Biochemist: The target is a STAS domain-containing protein from Methanocorpusculum.

Target sequence: MKISKTVTDSKLILELDGKLDTRSAPEFRRCAESSLDGISAITLNFAKLTYMSSVGLSIILTMKKKLGPAGTLHIINAHGLVREVFEISGFDDLLVKE

Starting nanobody, numbered sequentially: QVQLQESGGGLVQPGGSLRLSCAASGSVFGVFIYGWYRQPPGKQREWVATIDIFGITDYADSVKGRFAISRDNAKNTVYLQMNDLKPEDTAVYYCNALRAKSDSWGQGTQVTVSS

The predicted pose of the binder on its target:
């Protein structure tokens, strides 16, 4: 899995390309952990993400909790089975609707 | 809904230890993350530790190596073991549970570290 990172002021954008599963989760966790200093808003771009397991969801939710109550986290371009994970788990309010 | 009740707070000397407990009840199936937060006197509530459904833990830098979060799924209870306590650890400690559409908080338990 490839991760593209953009930081502008206090906003972090991560684009995930490939599959977020048990094998790739450690890489994503390390990226998230090293990227949150000074960040108040996160956008996760899932345009190229084809699979996400519940371990991936847990990492995303941990990022959100670490931002605190004033921080925001949104997901753009979730589709297919990945979008269904958010809908089935009940975390679809993280998804930006278009 | 998840209901959370903290216990185990109290007065302790610097260098001492406490174990906080957070008993969860209600719709506990589906909680993705349990967390501990604290609010020091006159400050904002701050994140301390989290444990996810896979047992993966994470800690604020200020408590790494001194605090340990754990959970007992059979008892629906989350623990915070606090060792080598310092005066700056004085705060009201809150338990938090995140499941779909709800973010539940306990009422808090006071921890006071007095030199």
């Amino acid at each position: 899995m490839k991760i593209s990172k953009t930081v502008t002021d206090s906003k972090l954008i991560l684009e995930l390309d490939g599959k977020l599963d048990t094998r790739s989760a450690p890489e994503f966790r390390r990226c998230a952990e090293s990227s949150l200093d000074g960040i108040s808003a996160i956008t996760l771009n899932f345009a190229k993400l084809t699979y996400m397991s519940s371990v991936g969801l847990s990492i995303i939710l941990t990022m959100k909790k670490k931002l605190g109550p004033a921080g925001t986290l949104h997901i753009i371009n979730a589709h297919g089975l990945v979008r269904e994970v958010f809908e089935i788990s009940g975390f679809d309010d993280l998804l930006v609707k278009e | 809904q998840v209901q959370l009740q903290e216990s185990g707070g109290g007065l302790v000397q610097p260098g001492g230890s406490l174990r906080l407990s957070c008993a969860a009840s209600g719709s506990v199936f589906g909680v993705f993350i349990y967390g501990w937060y604290r609010q020091p006197p006159g400050k904002q509530r701050e994140w301390v530790a989290t444990i996810d459904i896979f047992g993966i833990t994470d800690y604020a830098d200020s408590v790494k190596g001194r605090f340990a979060i754990s959970r007992d799924n059979a008892k629906n209870t989350v623990y915070l073991q606090m060792n080598d306590l310092k005066p700056e650890d004085t705060a009201v400690y809150y338990c938090n549970a995140l499941r779909a559409k709800s973010d539940s908080w306990g009422q808090g338990t006071q921890v006071t570290v007095s030199s």

Structural biologist: Nothing here comes from an assay: the structures and all effects on binding are computed.

Biochemist: The first step is N96Q. In CDR3, Asn96 hydrogen-bonds to the target's Lys65. What does a longer amide do?

Structural biologist: Predicted affinity decreases, and the variant has no reliable placement on the target. The extra methylene may push the amide out of position for that bond. We keep Asn96.

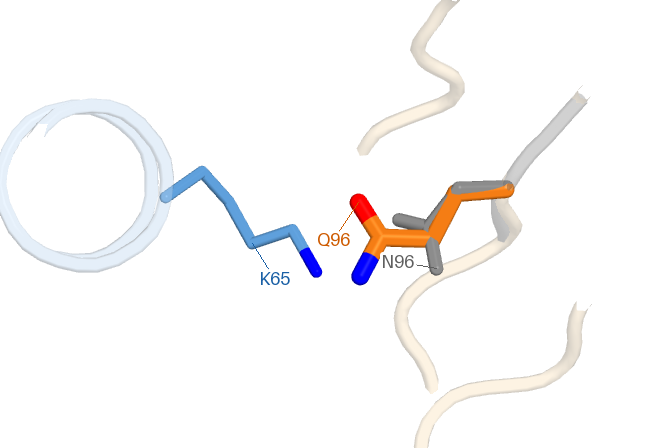
N96Q laid onto the earlier design's pose near target Lys65, with the old side chain gray, the new one orange and target residues blue. In every panel, a dashed line is a polar contact in that particular model; the text follows the consensus of the predictions, so the two can differ.

Biochemist: Next is F54L+D103L. The binder's Phe54, in CDR2, rests on the target's Ser54, Val55 and Ser58, while its CDR3 Asp103 forms a salt bridge with target Lys65.

Structural biologist: The pair comes out behind in the prediction, with an uncertain pose. Losing either the aromatic surface or the charge could be responsible. Neither change is kept.

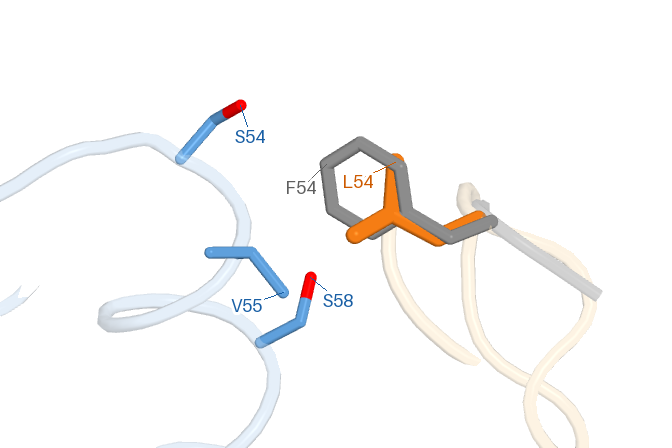
F54L laid onto the earlier pose, beside target Ser54, Val55 and Ser58.

Biochemist: What about R99K+A100P in CDR3? Arg99 only grazes the target's Phe91, and Ala100 sits against its Gly90.

Structural biologist: Predicted affinity is much higher, and both changes enter the parent sequence. Lys99 still just brushes Phe91, but Pro100 covers target Ser89, Gly90 and Phe91. Elsewhere, the binder's Ile33 reaches target Lys65, its Tyr37 and Trp105 meet target Pro69, and its Asp52 trades packing on target Ser58 for a hydrogen bond. Proline may stiffen the loop while adding nonpolar surface, though this step cannot divide the credit.

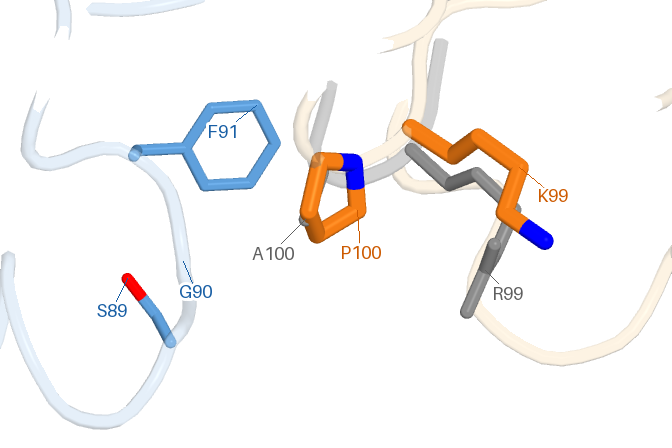
R99K+A100P with target Ser89, Gly90 and Phe91.

Biochemist: Now F32L. In CDR1, Phe32 lies against the target's Leu57, Leu61 and Phe91. How does leucine compare?

Structural biologist: It is predicted to be severely damaging. Leu32 keeps Leu61 and Phe91 but loses Leu57, suggesting that this hydrophobic patch needs a broader side chain to cover it. Phenylalanine stays.

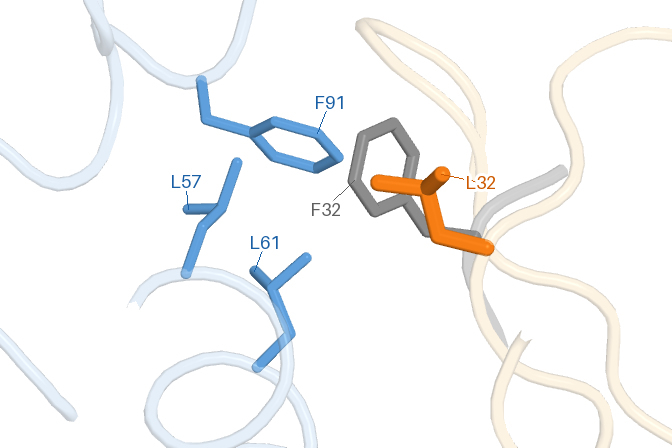
F32L among target Leu57, Leu61 and Phe91.

Biochemist: Then D52S, at the CDR2 aspartate that hydrogen-bonds to the target's Ser58.

Structural biologist: Predicted affinity decreases sharply, so the change is dropped. Ser52 hardly reaches Ser58. The binder's Asp58 gains contact with target Thr62, but its Ile33 loses target Thr62 and Lys65, and its Tyr37 loses target Pro69. A short hydroxyl probably cannot replace the carboxylate's bond, letting the surrounding interface shift.

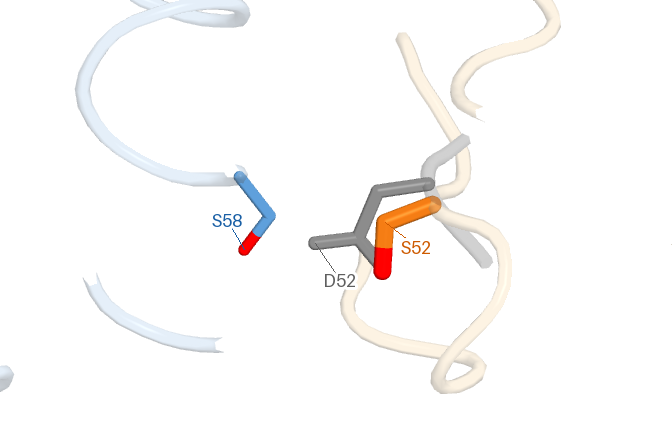
D52S next to target Ser58.

Biochemist: K101R changes the CDR3 lysine that forms a salt bridge with the target's Asp92. What happens?

Structural biologist: It is predicted to be tolerated, with no clear gain. Arginine preserves the bridge, and the binder's Arg45 picks up target Pro69. Either positive side chain seems to suit this acidic spot, and the parent sequence retains lysine.

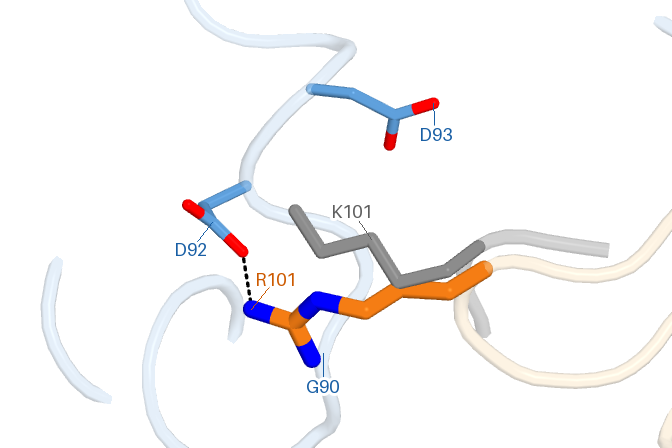
K101R near target Gly90, Asp92 and Asp93.

Biochemist: D52Y puts an aromatic ring where the aspartate bonds to target Ser58.

Structural biologist: That comes out far behind in the prediction and is discarded. No dependable pose emerges, so I can only infer that tyrosine gives up the carboxylate's bond and crowds the target helix.

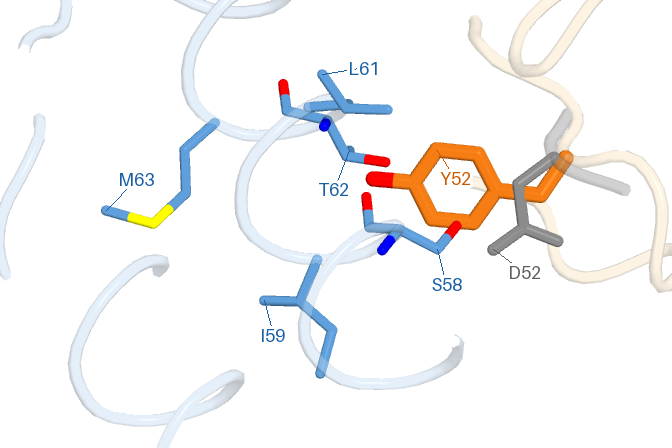
D52Y laid onto the earlier pose, with target Ser58, Ile59, Leu61, Thr62 and Met63.

Biochemist: And D52T+N96D? The binder's Asp52 and Asn96 hydrogen-bond to the target's Ser58 and Lys65, respectively.

Structural biologist: Predicted affinity is far lower, and the binder's position is unresolved. Threonine may fail as serine does. An aspartate facing lysine sounds attractive, but its own effect is hidden in this pair. Both original residues remain.

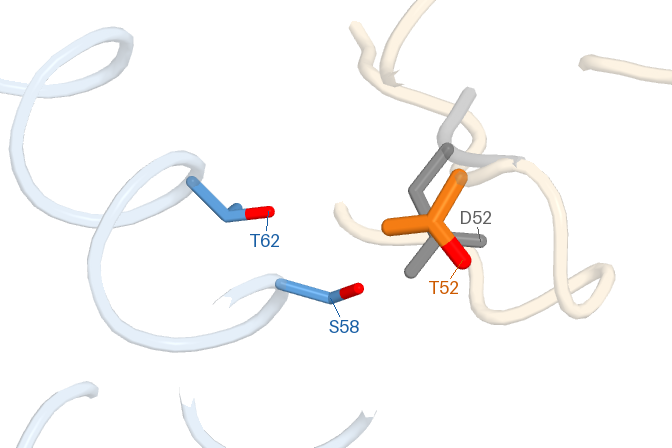
D52T beside target Ser58 and Thr62.

Biochemist: The next step is F29S, in CDR1, where Phe29 makes no consistent contact with the target.

Structural biologist: Predicted affinity increases, and Ser29 joins the parent sequence. It has no stable contact either. The binder's Arg45 gains target Pro69, but that also happens with K101R, without benefit. The contacts don't explain this result; an effect on the loop's shape is one possibility.

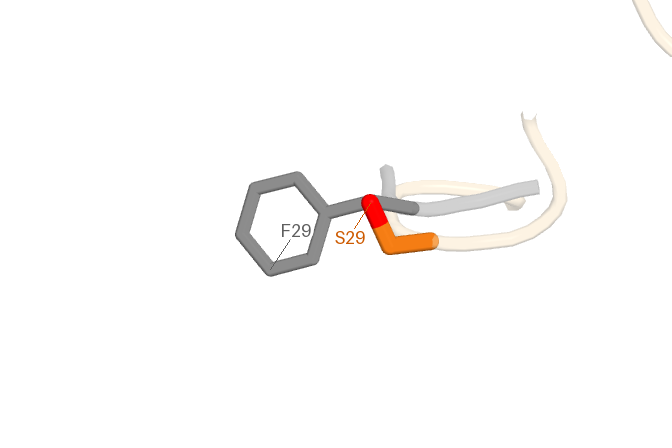
F29S, with no target residue close enough to draw.

Biochemist: How about K99T+P100A? The binder's Lys99 skims target Phe91, and its Pro100 lies across target Ser89, Gly90 and Phe91.

Structural biologist: Together they are predicted to be highly damaging, and we keep neither. Thr99 touches Phe91 just as faintly, while Ala100 holds Gly90 and Phe91 but loses Ser89. That is consistent with proline mattering, although threonine could also disturb the loop.

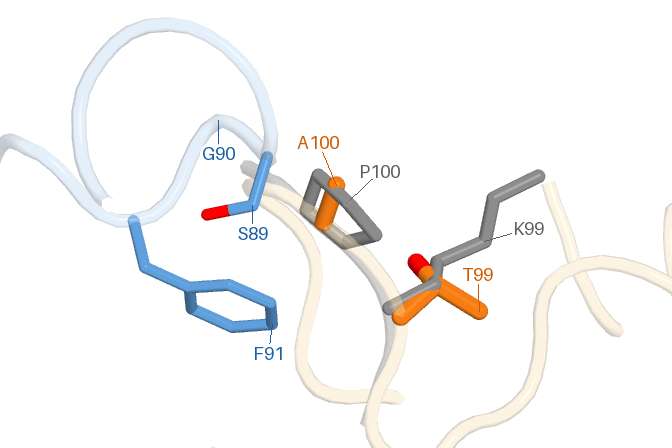
K99T+P100A with target Ser89, Gly90 and Phe91.

Biochemist: F54D places a charge where the binder's ring meets target Ser54, Val55 and Ser58.

Structural biologist: Predicted affinity is lower, so Phe54 stays. Aspartate finds no lasting contact. The binder's Phe32 also loses target Leu57, and its Ile33 loses target Thr62. This uncharged stretch of helix seems to prefer a broad nonpolar face, which may help seat CDR1 too.

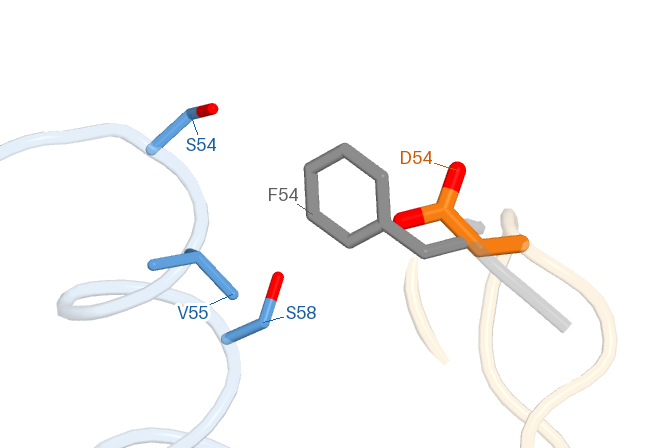
F54D near target Ser54, Val55 and Ser58.

Biochemist: With D103N, the binder's salt-bridge partner for target Lys65 becomes an amide of similar size.

Structural biologist: There is a large decrease in predicted affinity. Asn103 only brushes Lys65, the binder's Tyr37 stops packing against that lysine, and its Ile33 loses target Thr62. Since the shape changes so little, the negative charge is probably what counts. We keep the aspartate.

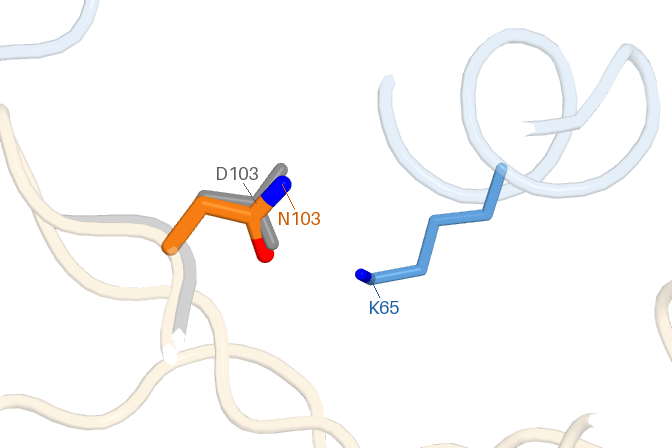
D103N beside target Lys65.

Biochemist: Now N96Q+K101S. The binder's Asn96 bonds to target Lys65, and its Lys101 touches target Gly90 while pairing with Asp92.

Structural biologist: This variant comes out a long way behind in the prediction, without a trustworthy pose, and is set aside. N96Q is unfavorable alone in an earlier parent sequence, and serine cannot form a salt bridge. Both may contribute, but serine's share is unknown.

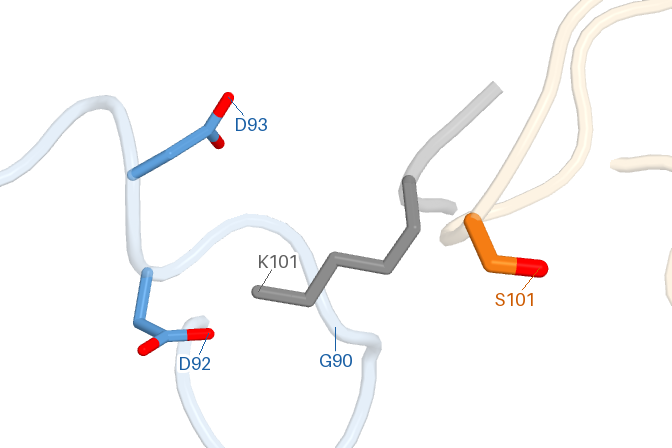
K101S near target Gly90, Asp92 and Asp93.

Biochemist: What does F32W do? The binder's Phe32 currently contacts target Leu57, Ser58, Leu61 and Phe91.

Structural biologist: It is predicted to be advantageous and is carried forward. Trp32 retains those contacts and extends to target Ser54, although the binder's Ile33 loses target Thr62. Taken with the leucine result, this suggests that a larger aromatic surface covers the patch more completely.

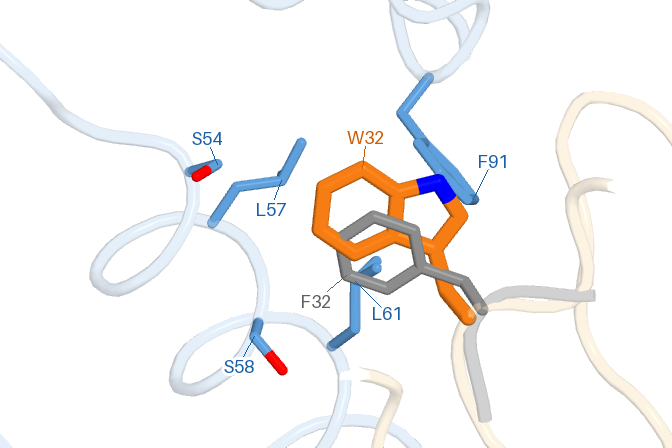
F32W among target Ser54, Leu57, Ser58, Leu61 and Phe91.

Biochemist: P100I swaps in a branched hydrophobe for the binder's proline, which rests on target Ser89, Gly90 and Phe91.

Structural biologist: Predicted affinity decreases steeply, and proline stays. Ile100 touches only Gly90. The binder's Arg45 loses target Pro69, while its Ile33 regains target Thr62. Hydrophobicity alone seems insufficient here: proline's compact ring and constrained backbone probably provide the fit.

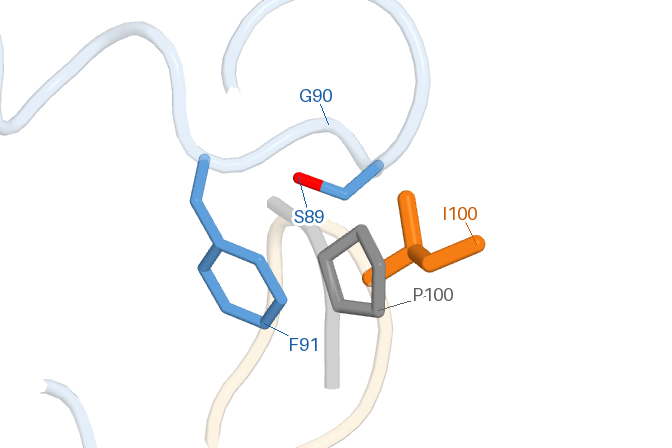
P100I with target Ser89, Gly90 and Phe91.

Biochemist: Next, T57P+S102Q. Neither the binder's Thr57 in CDR2 nor its Ser102 in CDR3 engages the target consistently.

Structural biologist: Predicted affinity is essentially unchanged. The new residues also lack regular contacts, which may be why the pair is tolerated, although the binder's Asp58 stops packing against target Lys66. The parent sequence stays as it is.

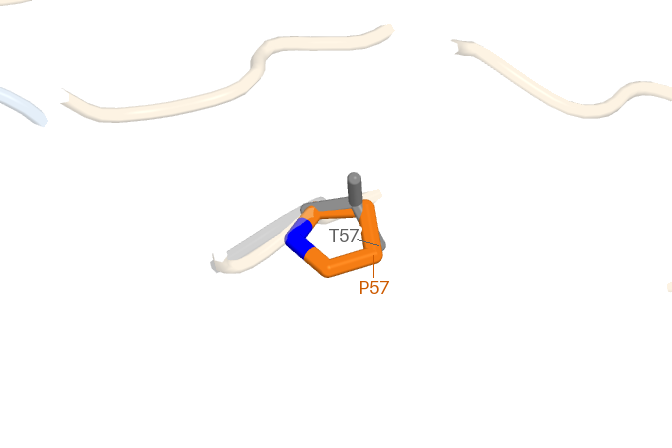
T57P, with no target residue near enough to show.

Biochemist: And I33P? In CDR1, Ile33 nestles against the target's Leu61 and Lys65.

Structural biologist: The change is predicted to be very damaging, with no convincing pose, so it is dropped. Proline has less reach and no backbone NH, so it may both remove packing and distort the chain beside the binder's Trp32.

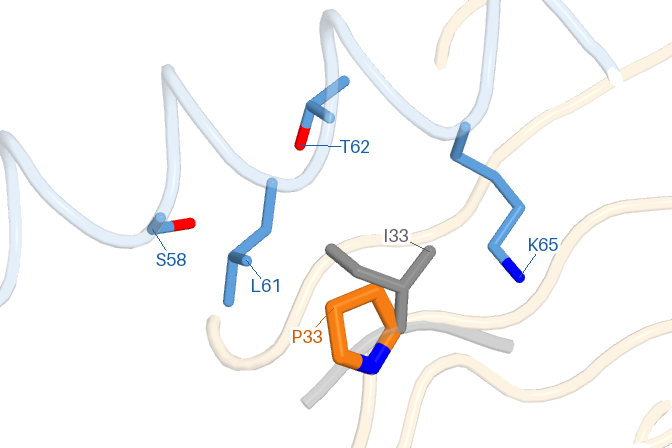
I33P near target Ser58, Leu61, Thr62 and Lys65.

Biochemist: D52E lengthens the binder's acidic side chain that hydrogen-bonds to target Ser58.

Structural biologist: It comes out about level in the prediction, and aspartate is retained. Glu52 keeps the bond, and the binder's Ile33 regains target Thr62. Of the replacements tried here, only this one preserves a carboxylate and only this one is tolerated, so that group seems more important than its exact reach.

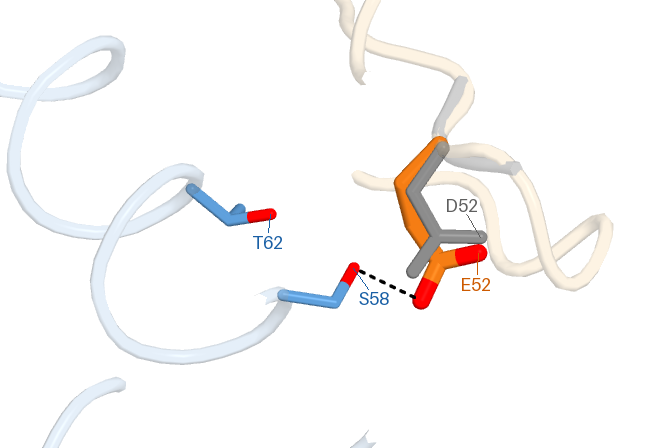
D52E beside target Ser58 and Thr62.

Biochemist: Which design is best overall?

Structural biologist: The one carrying F29S+F32W+R99K+A100P. Its predicted affinity is much higher than the starting design's, and its interface is modelled with confidence.

Final sequence: QVQLQESGGGLVQPGGSLRLSCAASGSVSGVWIYGWYRQPPGKQREWVATIDIFGITDYADSVKGRFAISRDNAKNTVYLQMNDLKPEDTAVYYCNALKPKSDSWGQGTQVTVSS

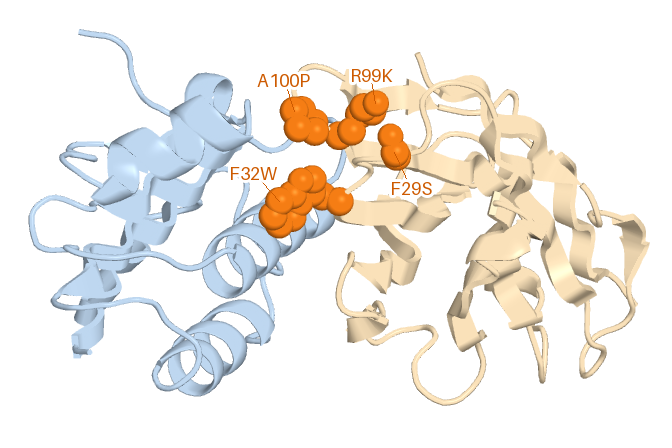
The final complex, with the target pale blue, the binder pale orange and side chains that differ from the start as orange spheres.

Biochemist: So what does this target want from a binder?

Structural biologist: The predictions favor broad nonpolar coverage of the target's Leu57, Leu61 and Phe91. A large aromatic at binder position 32, preferably tryptophan, provides it alongside Ile33 and Leu98. The binder's Phe54 covers the adjoining helix surface, and its Pro100 fits against target Ser89, Gly90 and Phe91.

Around that patch, they favor precise polar partners: a carboxylate at binder position 52 for target Ser58, asparagine at 96 and aspartate at 103 for target Lys65, and lysine or arginine at 101 for target Asp92. The binder's Tyr37 also bonds to the Lys65 backbone, and its Asp58 pairs with target Lys66, though neither is varied here. Serine is preferred over phenylalanine at binder position 29, for unclear reasons.

On the binder, the predictions argue against shrinking the aromatic at 32, putting proline at 33 or aspartate at 54, removing the acid at 52 or 103, lengthening Asn96, and replacing Pro100 with a branched side chain.